Antibody Fv substitutions against sporulation protein YabP

The target, YabP from Bacillota: MEDKIIQILSLENRERLNITGVEKVDNFNDEVVILSTNKGKLTIKGINLTINKLNVDEGKITTNGQINSLIYTENNKEKVGLIKKLFR

The starting Fv, with each chain numbered sequentially: VH: QVQLVQSGAEVKKPGASVKVSCRASGYTYKYYFIHWVRQAPGQGLEWMGWSLHGSGNPNYTQKFQGRVTLTTDTSINTAYMELSRLRPDDTAVYYCARLAWDVSSEDDNLPWGQGTLVTVSS VL: QSVLTQPPSASGSPGQSVTISCTGTSNDNVRYGDISWYQHHPGKAPKLMIYEDSKRPSGVPDRFSGSKSGNTASLTVSGLQAEDEADYYCNSRGGGNIVVFGGGTKLTVL

Co-folded model of the target and the binder:
Amino acid sequence: MEDKIIQILSLENRERLNITGVEKVDNFNDEVVILSTNKGKLTIKGINLTINKLNVDEGKITTNGQINSLIYTENNKEKVGLIKKLFR
Amino acid sequence: QVQLVQSGAEVKKPGASVKVSCRASGYTYKYYFIHWVRQAPGQGLEWMGWSLHGSGNPNYTQKFQGRVTLTTDTSINTAYMELSRLRPDDTAVYYCARLAWDVSSEDDNLPWGQGTLVTVSS
Amino acid sequence: QSVLTQPPSASGSPGQSVTISCTGTSNDNVRYGDISWYQHHPGKAPKLMIYEDSKRPSGVPDRFSGSKSGNTASLTVSGLQAEDEADYYCNSRGGGNIVVFGGGTKLTVL
């Protein structure tokens, strides 16, 4: 099917996050996962974050850990200036 | 089925560098983790780090910071591990591997490479 | 840093059961993380026997079982056979996909 992938997020117990529509893993460590997605940049913050399943060709990722926040930013990938971070 | 084939054994002197290759076949993914694990004689398995094929963001243990470089060449589905400033206690069999948490299907092949013996001697 | 402690050796007679433990020491990697078990025969690459604490990959006999209680994971090998003689490693993962192997257990079939 050539239509855009419908993005789905499934968060279980704030400990397991399944995400579709993922195009690229931009950054990853134990406190943050940053993804480029068909719905914009997604920043996931937490504690002891892991990536358990990675299938970017199908646009799927599974992240485990204590999930503290999920934040979408603008689709056009404009830089988020320091001033915008201060007033969010 | 996914297979990992590593480059051949190497003999090096202290202070030299070694670069071990790990060519993957049968992958359909653009992005996947390749882990590097070594085993020195009489020792257990020691994890060194991973590279995310298709990305420039490797991760390593603190022990190997500054000495290990993990890279990938997506045009030939090959991962590389380069270890610099070699010491005799770097003598080990070096494996590249896919580990269980990279894929959740019980039917998936989670291969290890055949291993590459690196001998460091004066 | 996470440490996974295994007994250095274990033994059993053919047909018996042997259990190998894997205990986390400080970071709860065992309690809250997924544990895998690898079998390693000398001269071969390690083979995955158990993942996600208790699941078996295709081709692994059901006499290999994994379990976890609190901060200790266990691999049980029932119906012990000569080819089960090998080194066994538990394996966990921490944040940032940092990987830890246990020290290994040499299983001897008597």

The site covered YabP residues 23 to 30 and 48 to 57, largely in strands. VH Phe33 packed against target Phe28, Ile51 and Leu54, while VH Tyr29 and Lys30 met target Asp57. VL Arg93, Gly96 and Asn97 hydrogen bonded to the target backbone at Leu49 and Ile51. All structures and changes in binding were computed, not measured.

The first trial, VH Thr28Asn, was predicted to be harmless but brought no gain. Both side chains only grazed target Asp57, suggesting that this CDR-H1 position contributed little. The starting design remained the current lead.

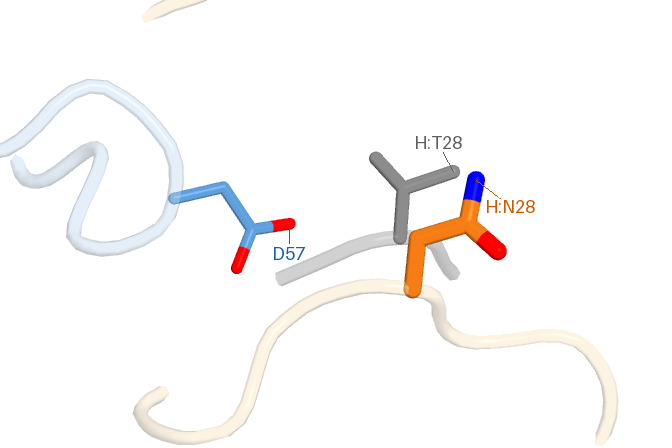
VH Thr28Asn beside target Asp57, with the old side chain gray, the new one orange and target residues blue. Here and below, any dashes link polar atoms that lie close in one sampled model; some don't hold up in repeat predictions, and the text doesn't count them.

With VH Tyr29Asp + VL Gly95Ala, predicted affinity decreased sharply, and no reliable complex emerged. Tyr29 had packed against target Asn55 and Asp57, whereas Gly95 had only brushed the target. Replacing the ring with a negative charge near Asp57 may have been responsible, but the substitutions were not separated.

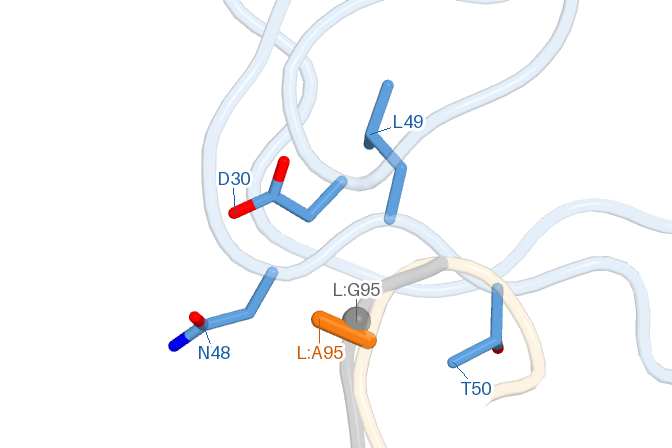
VL Gly95Ala with target Asp30, Asn48, Leu49 and Thr50.

VH Asp102Ser had a negative predicted effect. This CDR-H3 aspartate had lightly touched target Asn52, Lys53 and Leu54, while serine reached only Asn52. Losing an acid near Lys53 could explain the decline, although such faint contacts are thin evidence.

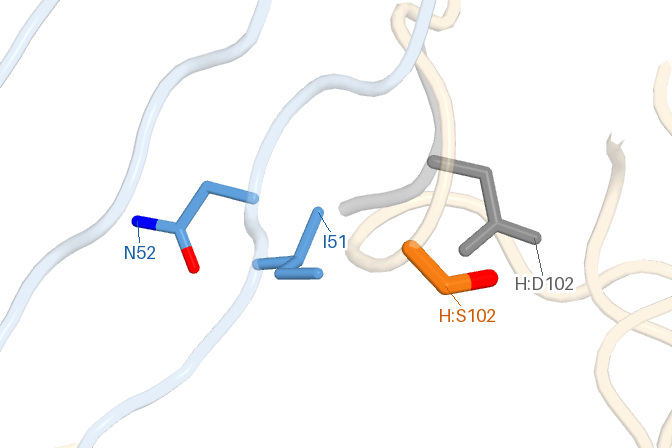
VH Asp102Ser with target Ile51 and Asn52.

VH Lys30Ser + VH Ser105Glu strengthened the modelled interaction and became the current lead. Ser30 kept the backbone hydrogen bond to target Asp57 and replaced lysine's packing with a side-chain hydrogen bond. Glu105 came within reach of the oppositely charged target Lys53, where serine had made no lasting contact. Either could have helped, despite the loss of VH Tyr29's backbone bond to Asp57.

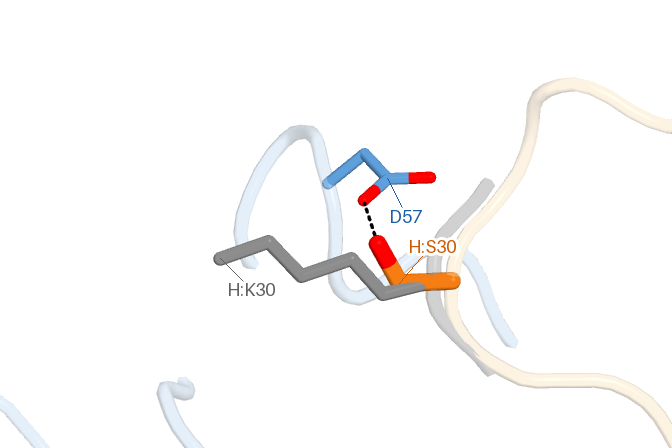
VH Lys30Ser beside target Asp57.

Next, VL Arg93Trp + VL Gly95Thr ranked far worse, leaving the binding pose uncertain. In CDR-L3, Arg93 had lain against target Thr50 and hydrogen bonded to the Ile51 backbone. A rigid indole would struggle to copy that reach, though threonine at 95 may also have fitted poorly.

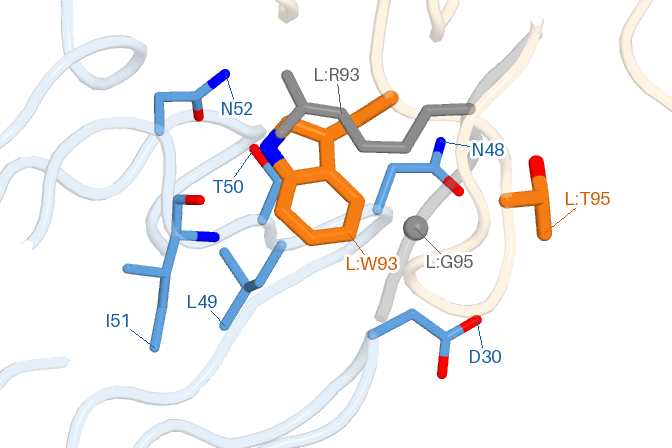
VL Arg93Trp + VL Gly95Thr with target Asp30 and Asn48 through Asn52.

VL Gly95Ala + VL Gly96Trp was predicted to be very harmful, and the Fv found no convincing placement. Gly96 had formed a main-chain hydrogen bond with target Leu49. Such a close approach probably left little room for tryptophan, but the alanine's share is unknown.

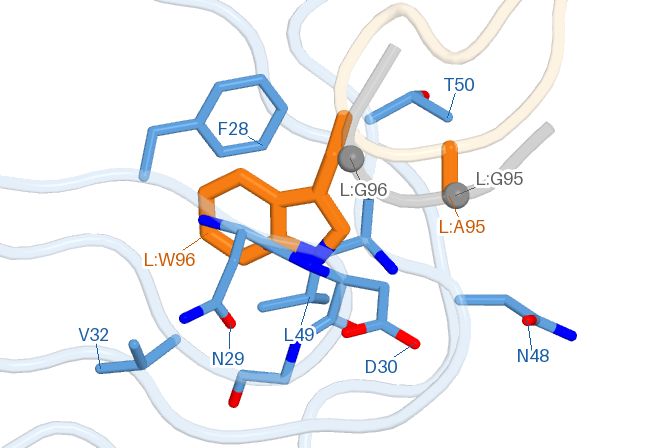
VL Gly95Ala + VL Gly96Trp laid onto the earlier pose, with target Phe28 through Val32 and Asn48 through Thr50.

For VH Asn57Asp + VL Asn97Met, the modelled interaction got much weaker, with no dependable pose. VH Asn57 had bonded to the backbone of target Asp26 and packed on Asn27. VL Asn97 had rested on target Phe28 and bonded to the Ile51 backbone. Both lost their amide, and the new aspartate may also have been repelled by Asp26.

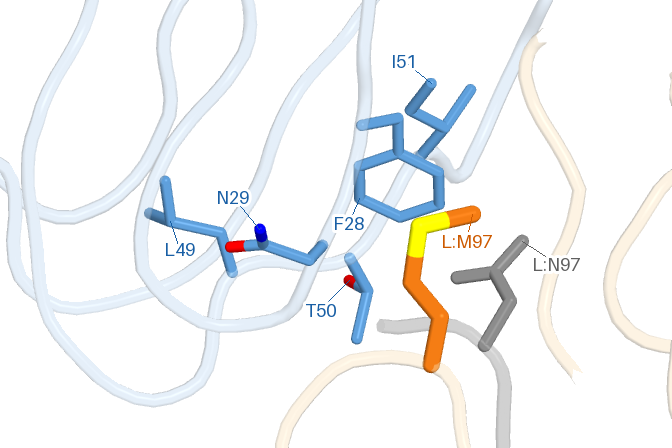
VL Asn97Met laid onto the earlier pose, with target Phe28, Asn29, Leu49, Thr50 and Ile51.

VH Ser104Glu + VL Arg93Leu decreased predicted affinity. Ser104 had packed against target Lys53, but glutamate ended up near the like-charged target Glu58. Leu93 kept the packing on target Thr50 and lost the hydrogen bond to Ile51. Either cost might have outweighed a new salt bridge between VL Glu52 and target Lys53.

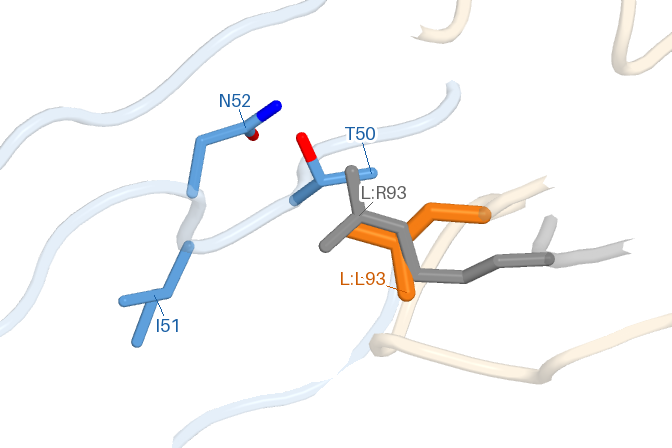
VL Arg93Leu with target Thr50, Ile51 and Asn52.

VH Glu105His left predicted affinity about unchanged. A glancing contact with target Lys53 gave way to an equally light one with Asn55, so a negative charge here seemed dispensable. The current lead kept glutamate.

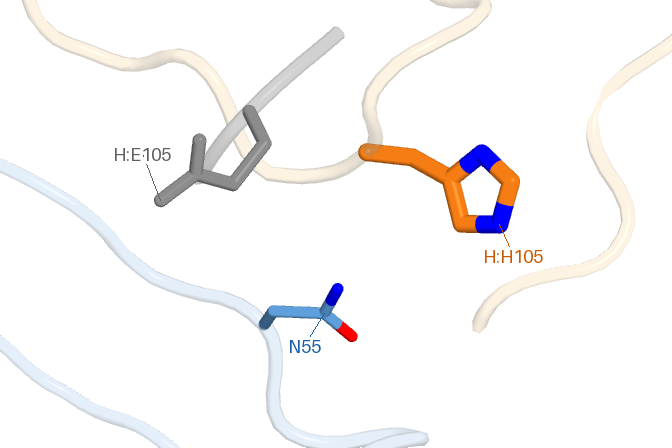
VH Glu105His near target Asn55, with the old binder laid onto the new pose.

The predicted effect of VH Phe33Val was strongly negative, and the complex could no longer be modelled with confidence. The CDR-H1 ring had spanned target Phe28, Ile51 and Leu54. Valine is also hydrophobic, but was presumably too short to cover this patch.

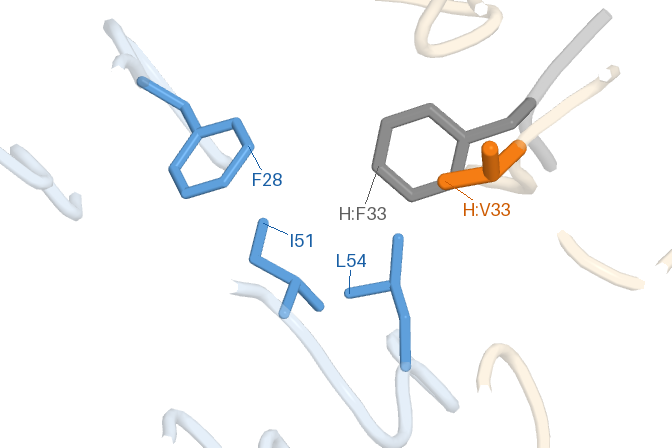
VH Phe33Val with target Phe28, Ile51 and Leu54.

VL Gly96Val + VL Asn97Leu also ranked far worse and gave no trustworthy pose. Valine added bulk where the main chain had met target Leu49, and leucine could not reproduce asparagine's bond to target Ile51. Either could have unseated CDR-L3.

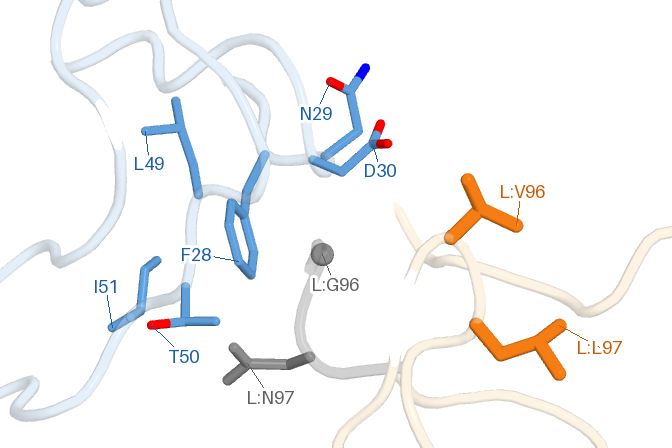
VL Gly96Val + VL Asn97Leu laid onto the earlier pose, with target Phe28 through Asp30 and Leu49 through Ile51.

VL Gly95Pro was predicted to be helpful and was carried forward. Glycine had skimmed target Asp30, Asn48, Leu49 and Thr50, while proline packed against Asn48 and may have steadied the loop. Glycine was therefore not required here, and the earlier alanine and threonine variants may have suffered from their partner substitutions.

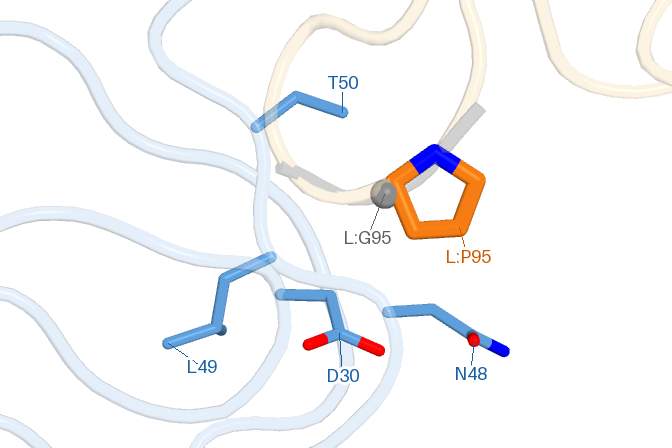
VL Gly95Pro with target Asp30, Asn48, Leu49 and Thr50.

Predicted affinity increased with VH Asn57Leu + VH Trp101Leu, which became the current lead. In CDR-H2, Leu57 traded the hydrogen bond to target Asp26 for packing on Asn27 and Phe28. Position 101 only brushed target Ile51 and Asn52, both before and after. VH Tyr31 gained packing on target Val25, while VH Ser55 lost its bond to that residue's backbone. Extra nonpolar contact is a plausible explanation, though neither leucine was tried alone.

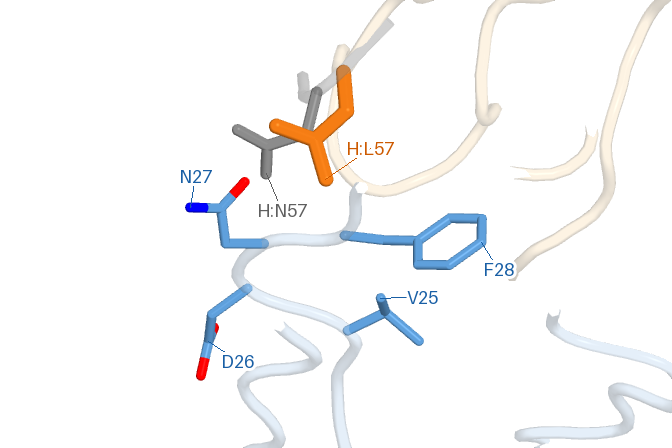
VH Asn57Leu with target Val25, Asp26, Asn27 and Phe28.

VL Asn97Asp ranked far worse, with no well-defined complex. Asparagine had packed on target Phe28 and Ile51 and bonded to the Ile51 backbone. Aspartate has nearly the same shape, but lacks the amide's hydrogen bond donor and brings charge to a hydrophobic patch. A need for that amide would also fit the methionine and leucine results.

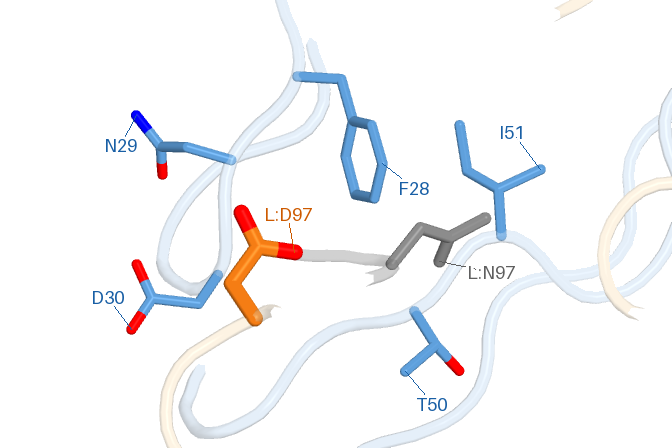
VL Asn97Asp laid onto the earlier pose, with target Phe28, Asn29, Asp30, Thr50 and Ile51.

VH Ala100Tyr had a positive predicted effect and was kept. Neither residue made steady contact with YabP, so the benefit was probably indirect. VH Tyr31 gained a hydrogen bond to the target Val25 backbone, and both it and VH Leu52 picked up target Leu54. Meanwhile, VH Phe33 lost Leu54, and VL Arg93 stopped packing on target Thr50 and Asn52.

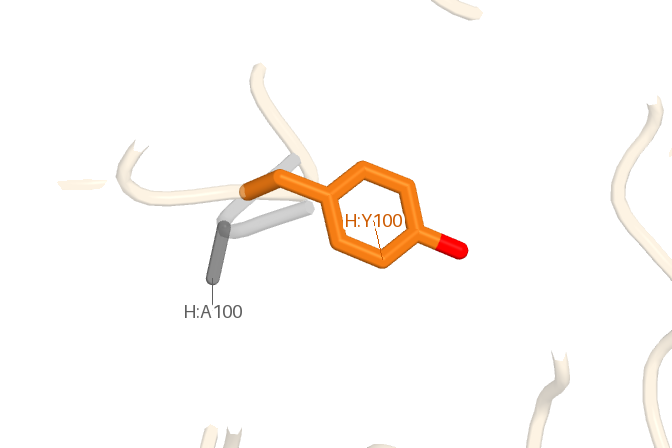
VH Ala100Tyr, with no target residue close enough to be drawn.

The best design overall carried VH Lys30Ser + Asn57Leu + Ala100Tyr + Trp101Leu + Ser105Glu and VL Gly95Pro. It ranked far better than the start, with a confidently predicted interface.

Its sequence: VH: QVQLVQSGAEVKKPGASVKVSCRASGYTYSYYFIHWVRQAPGQGLEWMGWSLHGSGLPNYTQKFQGRVTLTTDTSINTAYMELSRLRPDDTAVYYCARLYLDVSEEDDNLPWGQGTLVTVSS VL: QSVLTQPPSASGSPGQSVTISCTGTSNDNVRYGDISWYQHHPGKAPKLMIYEDSKRPSGVPDRFSGSKSGNTASLTVSGLQAEDEADYYCNSRGPGNIVVFGGGTKLTVL

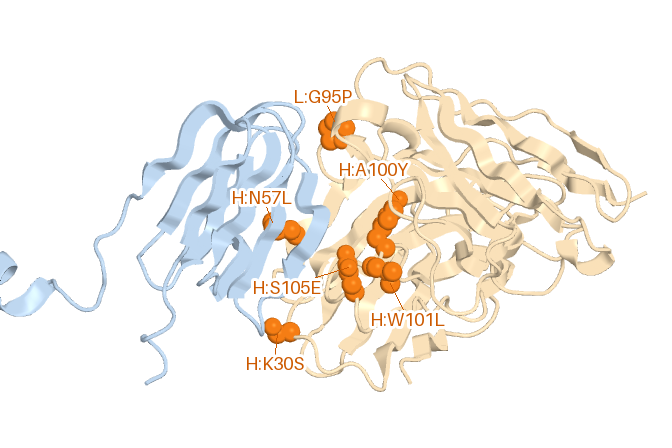
The final complex, with the target pale blue, the binder pale orange and the substituted side chains as orange spheres.

For this site, the predictions favor covering target Val25, Phe28, Ile51 and Leu54 with large aromatic or aliphatic side chains, here VH Tyr31, Phe33, Trp50 and Leu52, with Leu57 alongside on target Asn27. They also favor hydrogen bonds along the target backbone: VL Gly96 to Leu49, the VL Asn97 amide to Ile51, and VH Asp102 to Leu54. At the edges, VL Pro95 suited target Asn48, VH Ser30 bonded to target Asp57, and the acidic VL Glu52 and VH Glu105 paired with target Lys53, though position 105 tolerated histidine.

The clearest things to avoid are shrinking VH Phe33, putting an acid at VL 97 and trading VH Asp102 for serine. On the weaker evidence of paired substitutions, the predictions also discourage bulk at VL 96, replacing VL Arg93, and new acids facing target Asp26, Asp57 or Glu58.